# Designing a nanobody against prefoldin subunit alpha

Target, prefoldin subunit alpha: MSLGGGGQQQLQQLSQEIQAIEEEVEELEADVASLRQEQTEIEEAKEALDVLETGATVQVPLGGDAYVRAEVKDMDEVVVSLGGGYAAEQDSDAAASVLDEKKATIDGRIDDVQAEIADLSEEAEQLEQQAQQAQQQMMQQQMQAQQQPQDGEQ

Starting nanobody, numbered sequentially along its chain: QVQLQESGGGLVQAGGSLRLSCAASGSVEDISVMGWYRQAPGKQRELVAAITTRGLAVYANSVKGRFTISRDNAANTVYLQMNSLKPEDTAVYYCNVRVRIDWDDKARYWGQGTQVTVSS

Backbone model:
Amino acid sequence: MSLGGGGQQQLQQLSQEIQAIEEEVEELEADVASLRQEQTEIEEAKEALDVLETGATVQVPLGGDAYVRAEVKDMDEVVVSLGGGYAAEQDSDAAASVLDEKKATIDGRIDDVQAEIADLSEEAEQLEQQAQQAQQQMMQQQMQAQQQPQDGEQ
Amino acid sequence: QVQLQESGGGLVQAGGSLRLSCAASGSVEDISVMGWYRQAPGKQRELVAAITTRGLAVYANSVKGRFTISRDNAANTVYLQMNSLKPEDTAVYYCNVRVRIDWDDKARYWGQGTQVTVSS
């Protein structure tokens, strides 16, 4: 690429494009972290299903180190959100199976976001290589301009 | 592997109090439910209280209102505050920890047990 005074503008444009990609990758990495937090919450729900029995006395956290005591009414009526604002009542084993399916769906979403991150990172790598080539060509032209008078001394 | 260190048992008069503690070490980042079970002579081991990582606690009906379970997730330690003790609470108390190995696999680890004796 032959670059004179315009090469600095091209390097600036490439740098801006690389920065935009890096910002998008950061957002996607935050999305992955949020999805993994959802999986943690699902696993914590399964922890609760492991210990709950009909008729058991429970202490339910409200947040802020506050709790309420309750009695489990019926573990054959566990409510699990199915998405779209709908929920179903299921027994404890069926609820655990639905929660496992929700976790597996989130695994697929994580894989999809990570594939997008990989594609963007490859694009940023290609732009970085273009910027390096443009910079090297600029330095080479500057050295040739200085060396042409020096080579006349041969 | 999880290792459990129990403490706090002993002899106490009826109406008295004891506090049990159980510290977990080893592969502690996979710990889920922590709890206490007890076994009186000639009886099966029974759940006393258990607590999830989010603080949901469950109690046997025989101890509700008298016992309080809590946990310190940073220290991987579970506590059982036992108030208004009765002779019927006399048993060996065992710490129990559940560990998530995989989505489908769970392991349970038990402490050595600590004797609680409540005299009339």
């Amino acid at each position: 690429m032959s670059l004179g005074g315009g090469g600095q503008q091209q390097l600036q444009q490439l740098s801006q494009e690389i920065q935009a990609i890096e910002e998008e990758v950061e957002e996607l990495e935050a999305d992955v972290a949020s999805l993994r937090q959802e999986q943690t919450e699902i696993e914590e729900a399964k922890e609760a299903l492991d210990v709950l029995e009909t008729g058991a006395t429970v202490q339910v956290p409200l947040g802020g180190d506050a709790y309420v005591r309750a009695e489990v009414k019926d573990m054959d009526e566990v409510v699990v959100s199915l998405g779209g604002g709908y929920a179903a009542e299921q027994d404890s084993d069926a609820a655990a199976s639905v929660l496992d399916e929700k976790k597996a769906t989130i695994d697929g979403r994580i894989d999809d976001v990570q594939a997008e991150i990989a594609d963007l990172s490859e694009e940023a790598e290609q732009l970085e290589q273009q910027a390096q080539q443009a910079q090297q060509q600029m330095m080479q032209q500057q050295m040739q301009a200085q060396q042409q008078p020096q080579d006349g001394e041969q | 592997q999880v290792q459990l260190q129990e403490s706090g048992g002993g002899l106490v008069q009826a109406g008295g109090s004891l506090r049990l503690s159980c510290a977990a070490s080893g592969s502690v980042e996979d710990i889920s439910v922590m709890g206490w079970y007890r076994q009186a002579p000639g009886k099966q081991r029974e759940l006393v209280a258990a607590i999830t990582t989010r603080g949901l606690a469950v109690y046997a009906n025989s101890v509700k209102g008298r016992f309080t379970i809590s946990r310190d997730n940073a220290a991987n330690t579970v506590y059982l505050q036992m108030n208004s003790l009765k002779p019927e609470d006399t048993a060996v108390y065992y710490c129990n920890v559940r560990v998530r190995i995989d989505w489908d696999d769970k392991a349970r680890y038990w402490g050595q047990g600590t004797q609680v004796t409540v005299s009339s």

Every structure and binding outcome here is computed, not measured.

## 1. L56M and V58Y

Problem: In the binder's CDR2, L56 rests against target A48, L52, V60 and P61, and V58 against target V51. What do L56M and V58Y do?

Solution: Predicted affinity decreases sharply, and the starting design remains the baseline. The variant cannot be placed reliably. This hydrophobic patch may have little room for longer or bulkier side chains, though either replacement could be responsible.

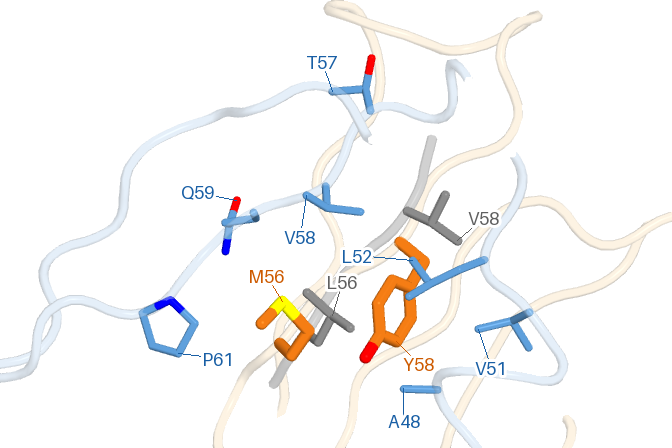
L56M and V58Y near target V51, L52 and P61, with old side chains gray, new ones orange and target residues blue. Only one of the repeated predictions is pictured each time, with dashes for its possible hydrogen bonds; the description keeps to bonds found in a majority of the models.

## 2. T53N

Problem: Binder T53, in CDR2, hydrogen-bonds to E47 on a target helix. How does T53N fare?

Solution: Predicted affinity increases, making this the baseline. N53 hydrogen-bonds to target E44 instead, while binder R98 gains a salt bridge to target E47 and contact with D50. Some packing elsewhere is lost, but asparagine's longer reach may spread polar partners better along this acidic helix.

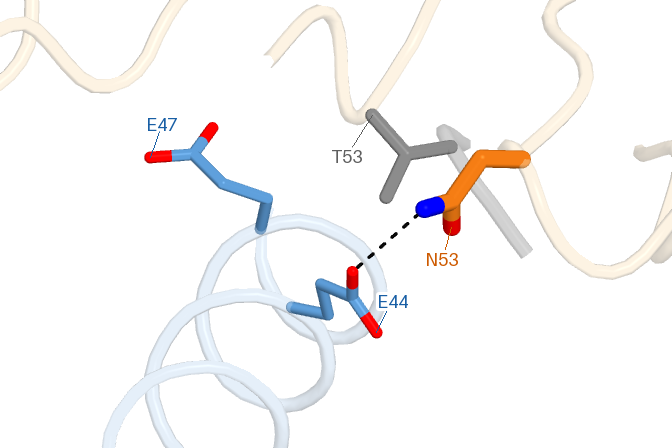
T53N with target E44 and E47.

## 3. S32T, R54E and W103Y

Problem: Binder S32 (CDR1) touches target E47, R54 (CDR2) forms salt bridges with target E41 and E44, and W103 (CDR3) lies against target Q39 and D107. What follows from S32T, R54E and W103Y?

Solution: A large decrease in predicted affinity leaves the baseline unchanged. No dependable binding mode emerges. Putting a negative charge beside the target's glutamates is a plausible cause, although the replacements are not tested separately.

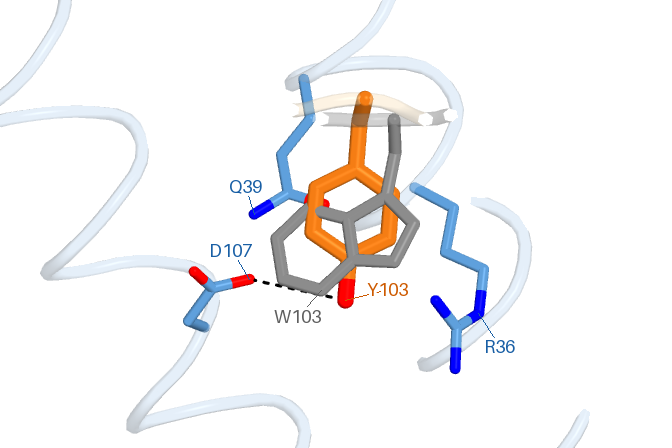
W103Y with target R36, Q39 and D107.

## 4. L56I, R98H and K106R

Problem: Binder L56 contacts target L52, V60 and P61. In CDR3, R98 forms salt bridges with target E47 and D50, and K106 with target E47. Do L56I, R98H and K106R help?

Solution: Predicted affinity decreases, so the baseline stays. I56 only grazes target Q59 and P61, and H98 hydrogen-bonds to target E47 but misses D50. These losses may outweigh the salt bridge that R106 adds with target E43.

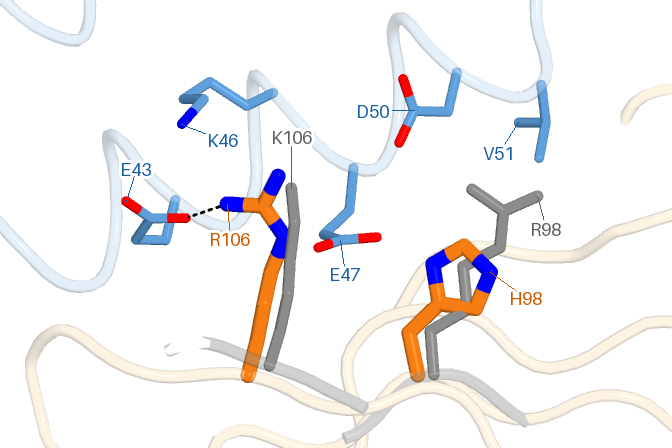
K106R and R98H with target E43, E47 and D50.

## 5. V33R, V58T and Y59D

Problem: Binder V33 (CDR1) touches target E47, and binder V58 meets target L52 and V58. Binder Y59 pairs its backbone with target T57, while touching and hydrogen-bonding to target Q59. What happens with V33R, V58T and Y59D?

Solution: The baseline holds, because predicted affinity decreases steeply. The variant's position on the target is uncertain. Threonine brings polarity into a hydrophobic patch and aspartate is poorly suited to strand pairing, but the buried or exposed state of R33 is unknown and no single cause is established.

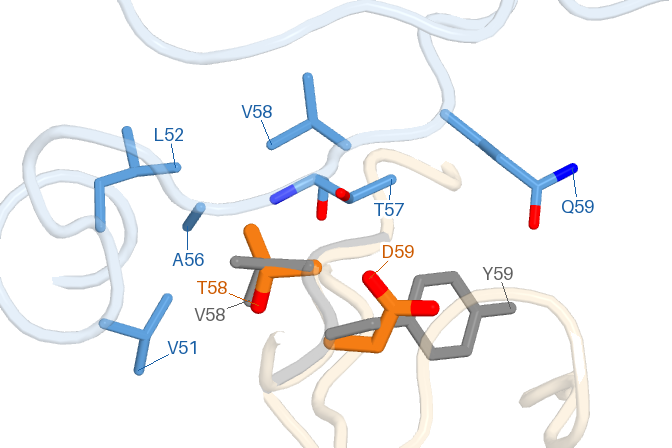
V58T and Y59D, laid onto the baseline's pose, near target L52, T57, V58 and Q59.

## 6. R54G and Y59D

Problem: Binder R54 pairs with target E41 and E44, and binder Y59 lies along the target strand at T57 and Q59. What is the effect of R54G with Y59D?

Solution: Predicted affinity decreases greatly, and the variant is dropped. It has no trustworthy modelled placement. Glycine cannot form salt bridges, and aspartate lacks tyrosine's ring, so both the helix and strand contacts may suffer.

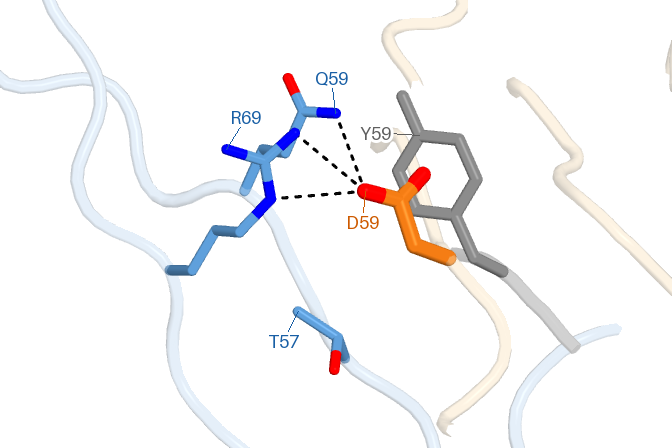
Y59D with target T57, Q59 and R69.

## 7. G55I, Y59H and R98L

Problem: Binder G55, in CDR2, only brushes target Q59, P61 and Y67. Binder Y59 contacts target T57 and Q59, and R98 bridges target E47 and D50. How do G55I, Y59H and R98L compare?

Solution: The result is a decrease in predicted affinity, and the baseline stands. I55 gains contact with target Y67. H59 keeps the backbone pairing but loses target Q59, and L98 touches target E47 without reaching D50. Those missing contacts may explain the decline.

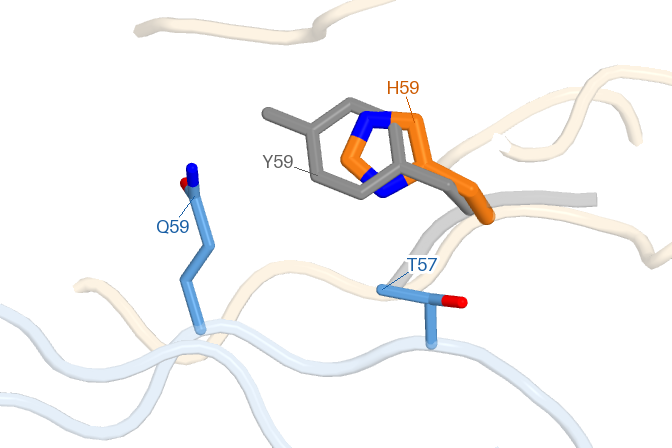
Y59H with target T57 and Q59.

## 8. S32T and G55D

Problem: Binder S32 sits against target E47, while G55 has no side chain to offer nearby target P61 and Y67. What do S32T and G55D bring?

Solution: Predicted affinity increases, and both replacements enter the baseline. D55 settles against target P61, T32 only skims target E44 and E47, and binder W103 gains contact with target R36. A small polar side chain at 55 may fill unused space, though the credit cannot be divided.

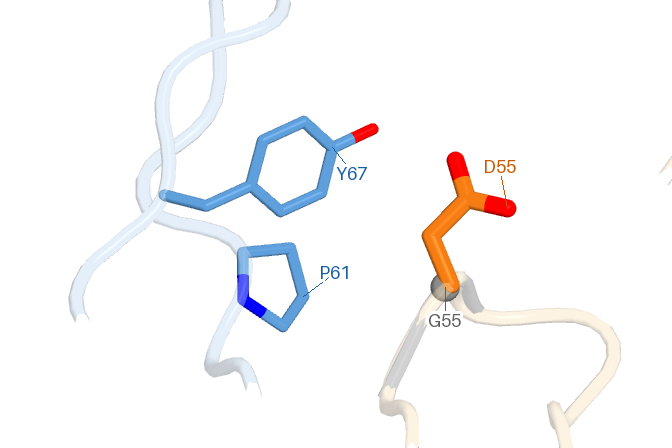
G55D with target P61 and Y67.

## 9. A57H, R98Y and K106S

Problem: Binder A57, in CDR2, pairs its backbone with target Q59. Binder R98 forms salt bridges with target E47 and D50, and K106 with target E47. What comes of A57H, R98Y and K106S?

Solution: The variant becomes the baseline, as predicted affinity increases. H57 keeps the backbone pairing and adds packing against target Q59 and Y67. Y98 lies across target E47 and D50, hydrogen-bonding to D50, while S106 hydrogen-bonds to target E43 and E47. Together, close packing and hydrogen bonds appear able to replace salt bridges on this acidic surface.

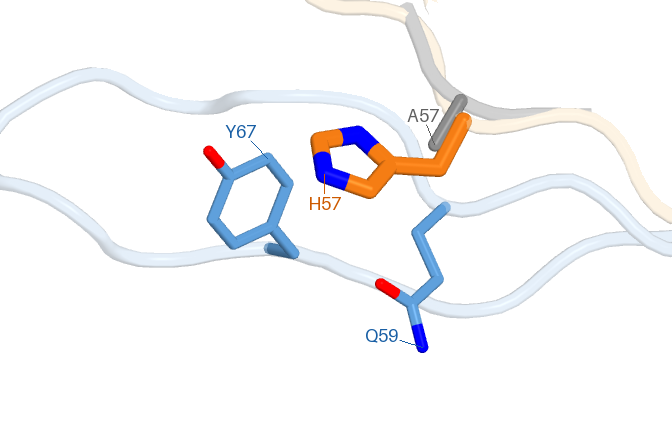
A57H with target Q59 and Y67.

## 10. A50T and D55F

Problem: Binder A50, in CDR2, touches target V51. Binder D55 now rests against target P61 and Y67 and hydrogen-bonds to Y67. Where do A50T and D55F lead?

Solution: Predicted affinity decreases markedly, and neither replacement is kept. T50 still meets target V51, but F55 makes only glancing contact with target Q59, P61 and Y67, and the hydrogen bond is gone. The ring may fit poorly, or threonine may crowd position 50.

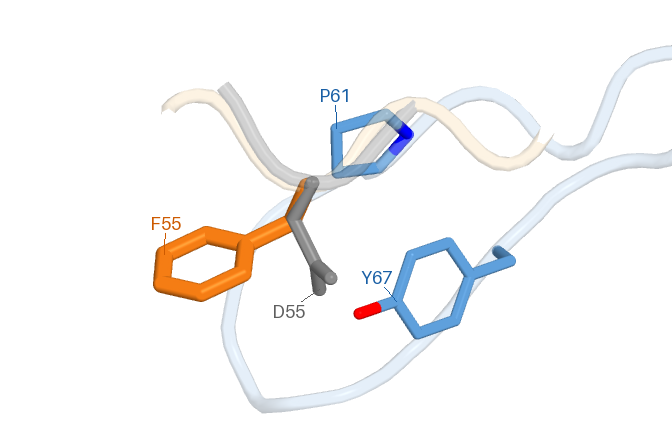
D55F with target P61 and Y67.

## 11. T52N, Y98A and S106N

Problem: Binder T52, in CDR2, contacts target A48. Binder Y98 covers target E47 and D50, and S106 hydrogen-bonds to target E43 and E47. What do T52N, Y98A and S106N change?

Solution: The decrease in predicted affinity is large, so the baseline is retained. The variant finds no convincing binding position. Alanine is probably too short to cover the helix, and either asparagine could disturb a close fit.

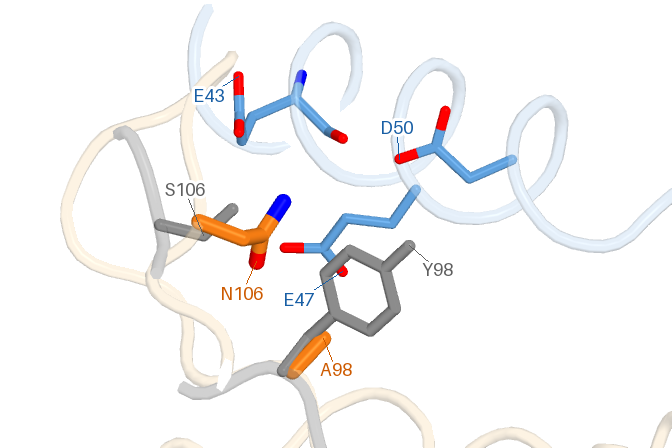
Y98A and S106N, laid onto the baseline's pose, with target E43, E47 and D50.

## 12. D105S

Problem: Binder D105, in CDR3, sits close to target E43, another negative charge. Does D105S make a difference?

Solution: Predicted affinity is about the same, and the baseline keeps D105. S105 hardly reaches target E43, and binder R100 switches its salt bridge from target E44 to E47. The repulsion apparently costs little, or its removal is offset by the shift.

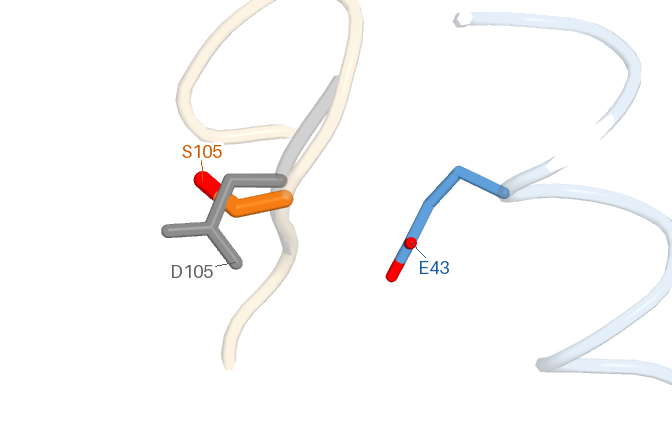
D105S with target E43.

## 13. Y98F

Problem: Binder Y98 lies against target E47 and D50 and hydrogen-bonds to D50. What does removing its hydroxyl with Y98F do?

Solution: Predicted affinity is essentially unchanged, and Y98 stays. F98 preserves the packing without the hydrogen bond. The ring seems to matter more than the hydroxyl, although a new salt bridge from binder R108 to target D50 may compensate.

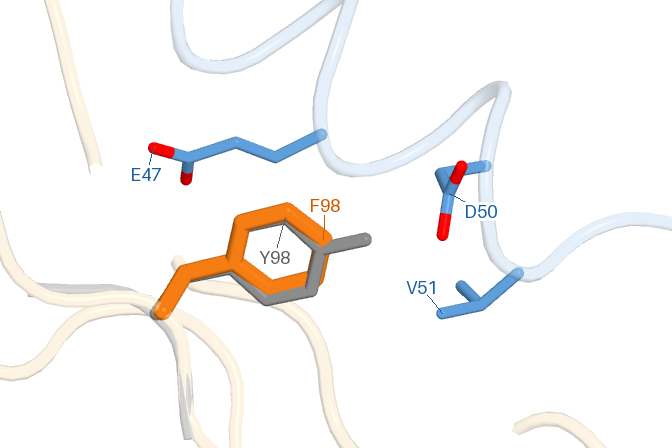
Y98F with target E47, D50 and V51.

## 14. L56M, V58M and W103S

Problem: Binder L56 contacts target V58 and V60, and binder V58 nestles among target V51, L52 and V58. Binder W103 rests against target R36 and Q39, with hydrogen bonds to Q39 and T40. How do L56M, V58M and W103S fare?

Solution: Predicted affinity decreases heavily, leaving the baseline in place. The complex cannot be modelled with confidence. Serine gives up tryptophan's broad surface, and the methionines may fit the hydrophobic patch less well than the branched residues do.

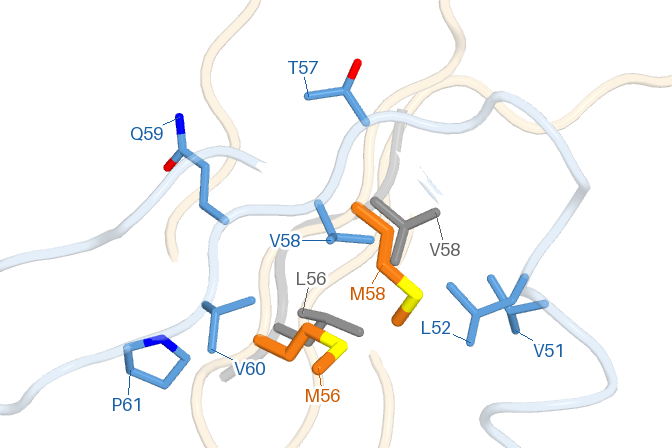
V58M and L56M with target V51, L52, V58 and V60.

## 15. A50L and S106T

Problem: Binder A50 touches target V51, and S106 hydrogen-bonds to target E43 and E47. What is the outcome of A50L and S106T?

Solution: There is a large decrease in predicted affinity, and the variant is set aside. T106 holds target E47 but loses E43. L50 still touches target V51, but binder L47 and V58 no longer do, and binder T52 leaves target A48. Leucine may be pushing its neighbours off the helix, though its effect is not isolated.

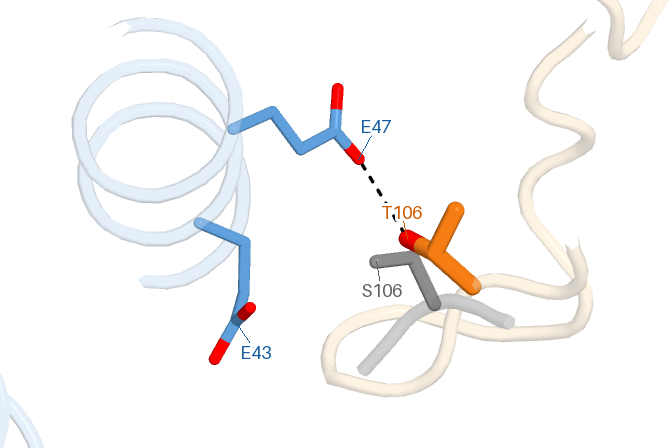
S106T with target E43 and E47.

## What this target wants

The best design is variant 9, carrying S32T, T53N, G55D, A57H, R98Y and K106S. Its predicted affinity is far higher than at the start, and its modelled interface is moderately confident.

Final sequence: QVQLQESGGGLVQAGGSLRLSCAASGSVEDITVMGWYRQAPGKQRELVAAITNRDLHVYANSVKGRFTISRDNAANTVYLQMNSLKPEDTAVYYCNVYVRIDWDDSARYWGQGTQVTVSS

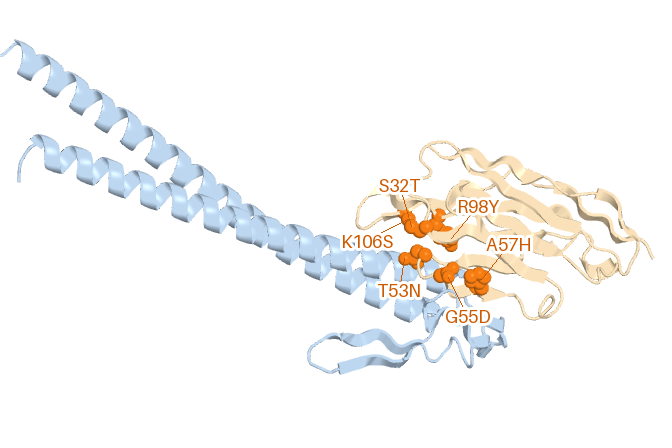
The final complex, with the target pale blue, the binder pale orange and the side chains that differ from the start as orange spheres.

Along the target's acidic helix, the predictions favor binder N53, R54 and R100 facing E44, and T32 and S106 hydrogen-bonding to E47, with S106 also reaching E43. They favor an aromatic ring at binder 98, covering target E47 and D50, and keeping W103 against target R36, Q39 and T40.

At the hydrophobic patch of target V51, L52, V58 and V60, they favor a small A50 and branched L56 and V58 in the binder. Beside it, binder H57 and Y59 pair with the target strand at Q59 and T57, while the small, polar D55 meets target P61 and Y67.

The predictions argue against enlarging binder 50 or 58, replacing L56 or Y59, losing the positive charge at 54, or putting a bulky hydrophobic residue at 55 or a short one at 98. These cautions come from combined replacements, so each is provisional.